Client: The target is a phosphotyrosine protein phosphatase I domain-containing protein from a Syntrophobacteraceae bacterium.

Target sequence: MDEVQRKILFVCYGNACRSIMAEALARHYLGSSIQAASAGIAPLGHIPENTLLVLEELEVPSMGLHSKSIDAVPLDRFDCIINLSDMPLQAFIPRRFHDKVVDCHIQDPFGGSLDTYRKTRDLIEQVITNKLSGW

Starting nanobody, numbered sequentially along the chain: QVQLVESGGGSVQAGGSLRLSCAASGYTLSDAAVAWFRQAPGKGDERVAVIVYSRGFINYADSVKGRFTISQDNAKNTVYLQMNSLKPEDTALYYCASAPLFGEFGSKANWGQGTQVTVSS

In silico complex, binder last:
Amino acid sequence: MDEVQRKILFVCYGNACRSIMAEALARHYLGSSIQAASAGIAPLGHIPENTLLVLEELEVPSMGLHSKSIDAVPLDRFDCIINLSDMPLQAFIPRRFHDKVVDCHIQDPFGGSLDTYRKTRDLIEQVITNKLSGW
Amino acid sequence: QVQLVESGGGSVQAGGSLRLSCAASGYTLSDAAVAWFRQAPGKGDERVAVIVYSRGFINYADSVKGRFTISQDNAKNTVYLQMNSLKPEDTALYYCASAPLFGEFGSKANWGQGTQVTVSS
């Protein structure tokens, strides 16, 4: 029986763009079936305006999201760690968590145009709705 | 075929310094992420420093920031950890890990066996 929500951690480089979008979109579309969080390998420490704007365009809530380090996240709490970065996450976390890692590289929009952020959002939305909905 | 060999551990008094080396063979570190981890008795592993040379990325754990310095010498295919102002709580088995930046999904990290650092008060 699936009464227990799966706990999913989304990781990107800065926890400012990709993994923030993924946390927000997962909560919005799958919040009844998963618990989502996010973290960064090298956190930016804030969320760029474009990240929030592209979520707002889809009316996806962004309240409570913040940029934080993967070192501040209790990895044992999560069932799955989705690596959205092009970094080999296994070099950044203890070996005992490596079996939880699923690589799903998405190009970093940071420093790009608003349209670049929109394309990133749309790719992540497809991953959330198409690959994770049957979890 | 891939080997990571740590060296430079030992015993020092609090306030002392050590320099650890992680030498790689069968594998080129210039296109890898390389990290130092430590495991203290009764505690889980902690990542203390990471370097991704090709991207100019260096990061430290808060507990070692300002005291430890990670560096890389690609001619020697070696990563170093300079540890200054050592404290008893830095006592641990220190080991390095590396993984290629451009490996396939699910690529394994390579790990060394570690070198012991003991800091006495």

Consultant: Every structure and binding effect discussed here is computed, and none is measured.

Client: The first trial is Arg55→Glu, in the binder's CDR2, where the arginine forms a salt bridge with target Asp86. Assess whether it damages binding.

Consultant: It does; predicted binding suffers. No reliable pose emerges, probably because an attractive charge pair becomes two repelling acids.

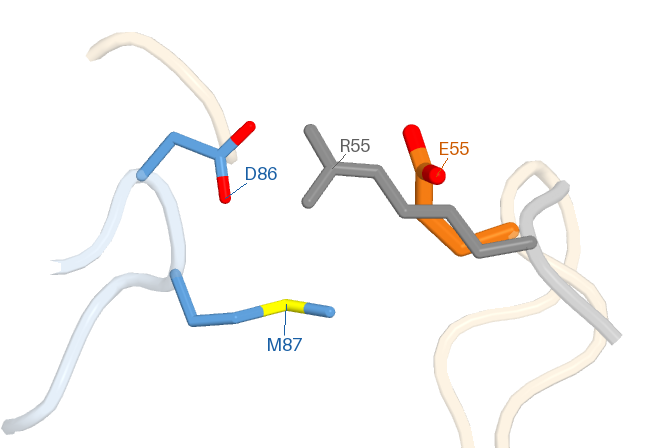
Arg55→Glu beside target Asp86 and Met87, with the old side chain gray, the new one orange and target residues blue. Dashes in these pictures mark polar contacts in a single prediction; the text goes by what most predictions agree on, which may be fewer bonds.

Client: Binder Ala35, in CDR1, just grazes target Ala91. What does Ala35→Val do?

Consultant: It greatly weakens predicted binding, leaving no dependable pose. There may be too little room for a branched side chain.

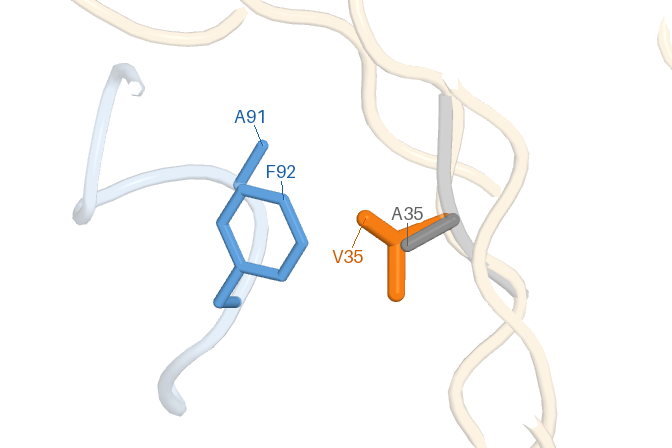
Ala35→Val, laid onto the earlier design's pose, near target Ala91 and Phe92.

Client: Binder Phe57, in CDR2, rests against target Tyr13, Ala42 and Phe92, while Pro100, in CDR3, brushes target Pro88. Would Phe57→Gln/Pro100→Leu outcompete the working design?

Consultant: No, it is predicted to lose, and its placement is uncertain. Glutamine may sacrifice nonpolar packing, or removing proline may loosen the loop; the two effects cannot be separated.

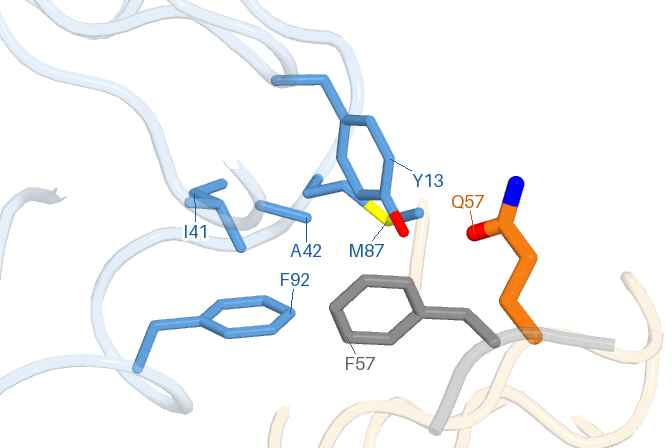
Phe57→Gln with target Tyr13, Ile41, Ala42, Met87 and Phe92.

Client: Back at binder Ala35, with its light touch on target Ala91, assess whether Ala35→Phe damages binding.

Consultant: It does, severely, in the prediction, with no trustworthy pose. Both valine and phenylalanine fare badly, suggesting a tight space.

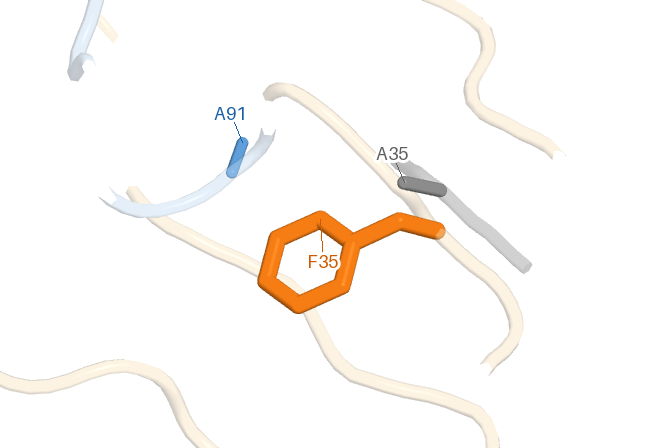
Ala35→Phe beside target Ala91.

Client: What does Phe57→Leu do, given the binder ring's contacts with target Tyr13, Ala42 and Phe92?

Consultant: Nothing notable; predicted binding holds steady, and the starting design stays. Leucine keeps only the Tyr13 contact, so a smaller nonpolar group seems adequate in this setting.

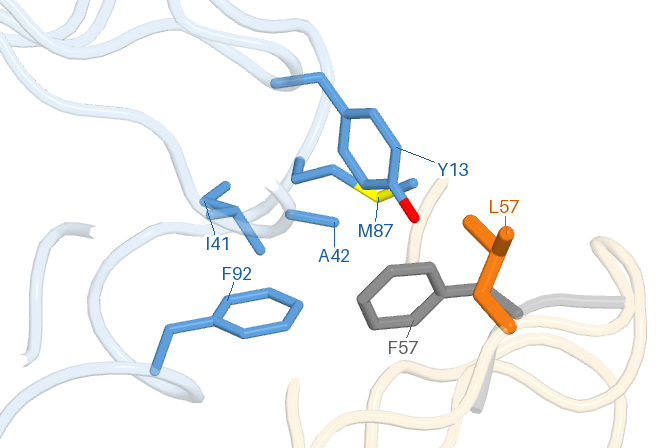
Phe57→Leu with target Tyr13, Ile41, Ala42, Met87 and Phe92.

Client: Binder Ala33, in CDR1, sits against target Pro88. Would Ala33→Ile outcompete the working design?

Consultant: No, it is expected to lose by a wide margin. No convincing pose forms, perhaps because the extra bulk holds Pro88 away from the binder.

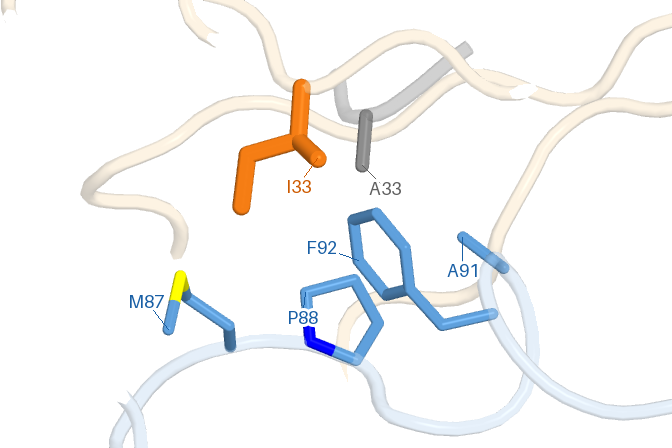
Ala33→Ile near target Met87, Pro88, Ala91 and Phe92.

Client: Binder Phe102, in CDR3, has no lasting target contact. Assess whether Phe102→Gly damages binding.

Consultant: It doesn't; predicted binding improves, and this becomes the working design. Glycine lightly touches target Asp86, although binder Phe37 loses target Phe92, and binder Gly106 loses its backbone hydrogen bond to target Asp103. Glycine's small size and flexibility may let the loop settle closer to Asp86.

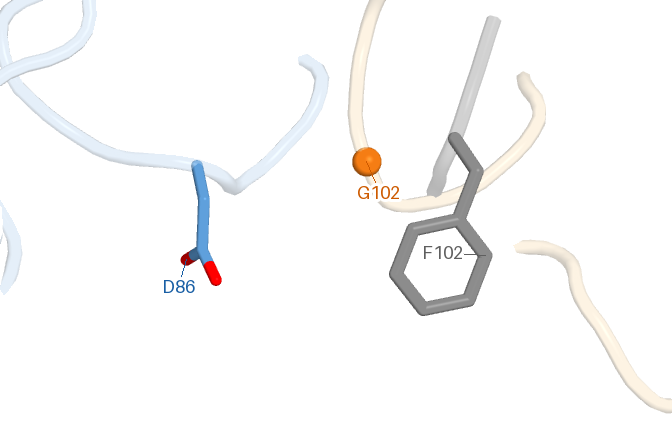
Phe102→Gly beside target Asp86.

Client: Neither Asn59 in the binder's CDR2 nor Lys108 in CDR3 steadily touches the target. What does Asn59→Lys/Lys108→Ser do?

Consultant: Little; computed binding is about level, so the pair is not kept. Lys59 forms a salt bridge with target Asp71 and hydrogen bonds to Ser69 and the Ile41 backbone. Binder Phe57 also reaches Ile41, while Ser108 makes no steady contact. The new bonds may only repay the cost of shedding water, or the serine may offset them.

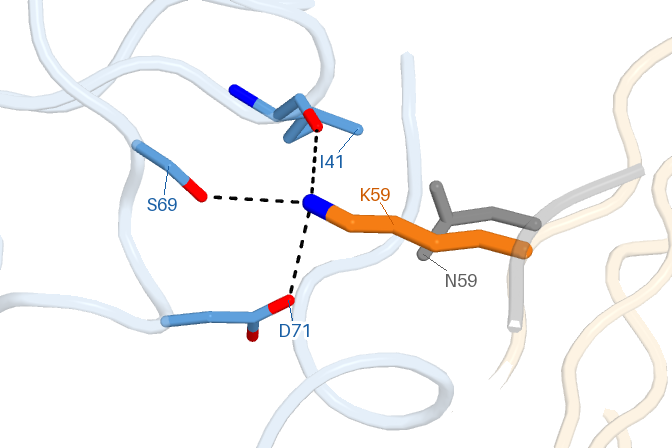
Asn59→Lys with target Ile41, Ser69 and Asp71.

Client: With Gly102 in place, binder Phe57 lies against target Tyr13 and Phe92. Would Phe57→Leu outcompete this working design?

Consultant: No, here it is predicted to lose. Leucine again holds only Tyr13, and binder Ala109 comes away from target Gln90. The same change was neutral before, so its effect apparently depends on the rest of the interface.

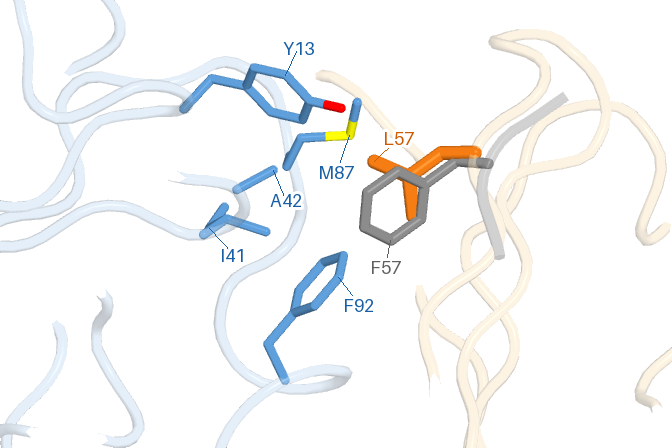
Phe57→Leu near target Tyr13, Ile41, Ala42, Met87 and Phe92.

Client: In the working design, Ala109 in CDR3 contacts target Gln90. Assess whether Ala109→Leu damages binding.

Consultant: It doesn't; predicted binding improves greatly, and the change is carried forward. Leucine spans target Gln90 and Ala91, probably filling space that alanine leaves open. The interface shifts too: binder Ala33 gains target Phe92, binder Asp45 gains target Arg95, and binder Phe37 trades target Ala91 and Ile93 for His98. Binder Arg47 loses its salt bridge to target Asp71.

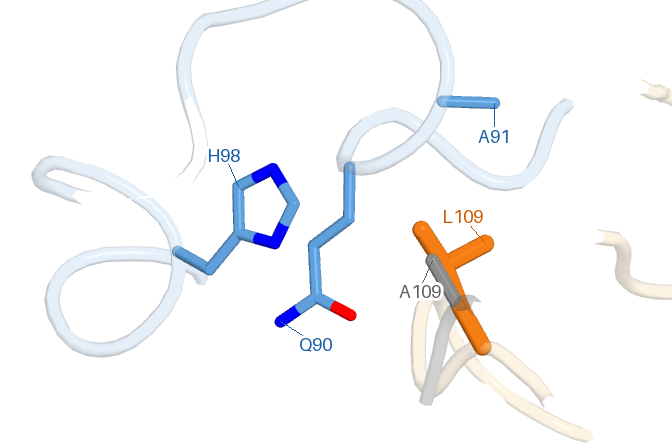
Ala109→Leu with target Gln90, Ala91 and His98.

Client: Binder Ala33 now touches target Pro88 and Phe92, and Gly102 shares a backbone-to-backbone hydrogen bond with target Asp86. What does Ala33→Phe/Gly102→Leu do?

Consultant: It sharply weakens predicted binding. Phe33 touches Pro88 and Ala91 instead, and Leu102 has no steady contact. Binder Val52 loses target Phe92, and binder Ala99 loses Pro88. Binder Phe37 moves from target His98 back to Ala91, while binder Arg47 regains bonds to target Asp71 and the Phe92 backbone. Bulk at either changed site could be responsible, consistent with the earlier trials there.

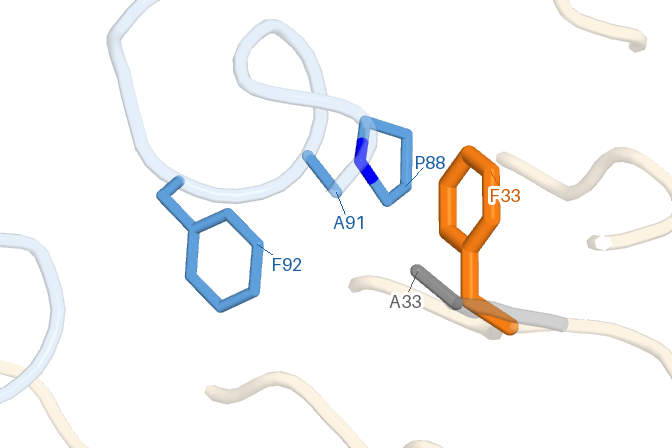
Ala33→Phe with target Pro88, Ala91 and Phe92.

Client: Binder Val52, in CDR2, nestles against target Met87 and Phe92. Would Val52→Arg outcompete the working design?

Consultant: No, it is expected to fall far behind, with no credible pose. A long, charged side chain probably fits poorly between these greasy neighbours.

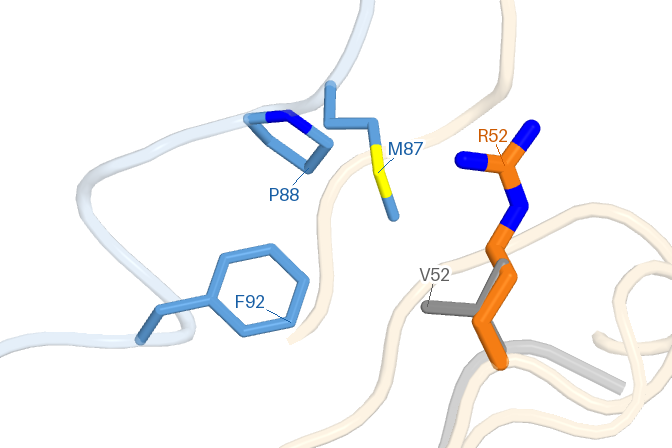
Val52→Arg near target Met87, Pro88 and Phe92.

Client: Binder Val50, in CDR2, meets target Ala91 and Phe92, and Ala99, in CDR3, meets target Pro88. Assess whether Val50→Phe/Ala99→Thr damages binding.

Consultant: It does; predicted binding suffers badly, and the pose is unresolved. Both changes add volume where the surfaces already meet, so crowding is likely, though neither can be singled out.

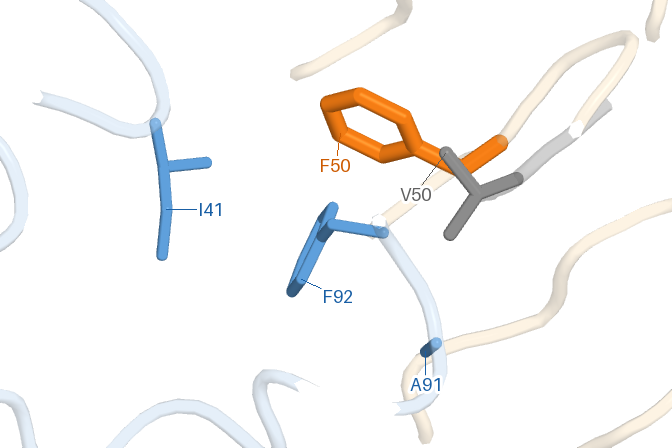
Val50→Phe near target Ile41, Ala91 and Phe92.

Client: Binder Phe57 now contacts target Ile41, Ala42 and Phe92, while Phe105, in CDR3, has no stable partner. What does Phe57→Leu/Phe105→Glu do?

Consultant: It strengthens predicted binding, and both changes join the working design. Leu57 keeps Phe92, and Glu105 only skims target Asp103. These contacts don't explain the gain. Replacing an idle aromatic with a water-loving residue might help, but neither change is tested alone on this background.

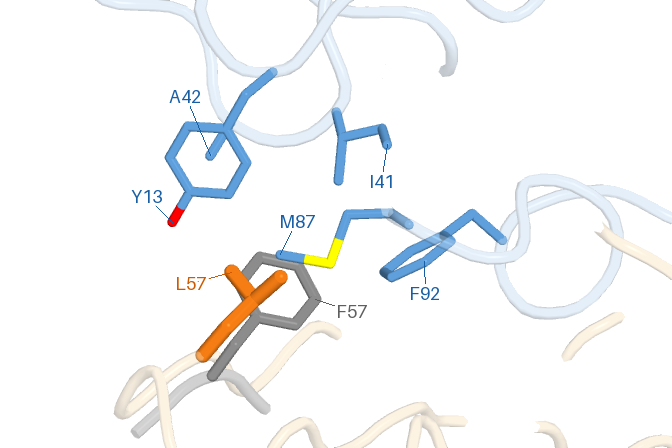
Phe57→Leu beside target Tyr13, Ile41, Ala42, Met87 and Phe92.

Client: Binder Leu109 covers target Gln90 and Ala91. Would Leu109→Val outcompete the working design?

Consultant: No, it is predicted to lose heavily. Valine keeps Gln90 but misses Ala91. Binder Phe37 trades target His98 for Ile93, binder Asp45 loses target Arg95, and binder Asn59 loses a hydrogen bond to target Asp71. Binder Arg47 again bonds to Asp71 and the Phe92 backbone. Like alanine, valine seems too short to support the arrangement leucine allows.

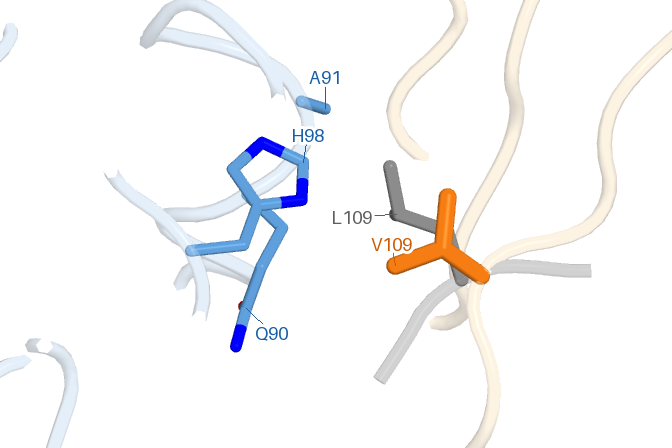
Leu109→Val with target Gln90, Ala91 and His98.

Client: Which design comes out best overall?

Consultant: The one carrying Phe57→Leu/Phe102→Gly/Phe105→Glu/Ala109→Leu. Its predicted binding is far better than the start's, and its interface is modelled with confidence.

Final sequence: QVQLVESGGGSVQAGGSLRLSCAASGYTLSDAAVAWFRQAPGKGDERVAVIVYSRGLINYADSVKGRFTISQDNAKNTVYLQMNSLKPEDTALYYCASAPLGGEEGSKLNWGQGTQVTVSS

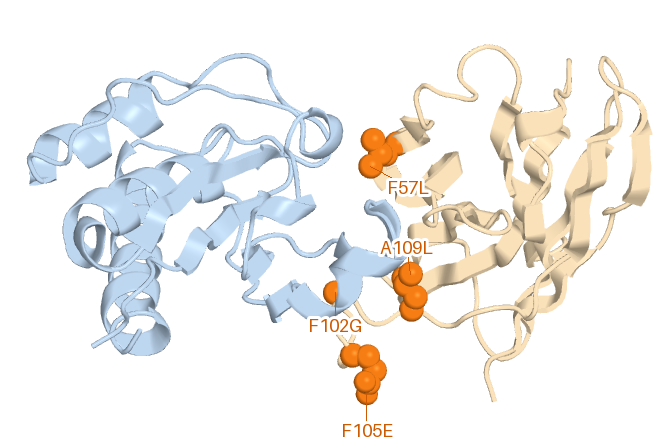
The whole final complex, with the target pale blue, the binder pale orange and side chains that differ from the start as orange spheres.

Client: What does this target want from a binder?

Consultant: The predictions favor a snug, nonpolar fit around target Met87, Pro88, Ala91 and Phe92. On the binder, that means alanine at 33 and 35, valine at 52, and leucine at 109 to reach both Gln90 and Ala91. Val50, Ala99 and Leu101 complete this surface, though the first two are only tested together and the last is untested. Position 57 takes phenylalanine or leucine, depending on context.

Around that core, they favor binder Arg55 and Gly102 facing target Asp86, and Glu105 in company with Leu57. The final model also has untested support: binder Ser107 hydrogen-bonds to target Asn83 and Asp103, binder Asp45 pairs with target Arg96, and binder Phe37 and Trp111 lean on target His98.

They disfavor added bulk at binder 33, 35 or 102, arginine at 52, an acid at 55 and a shorter side chain at 109. Extra salt bridges to target Asp71 bring no clear predicted benefit, so close packing appears to matter more.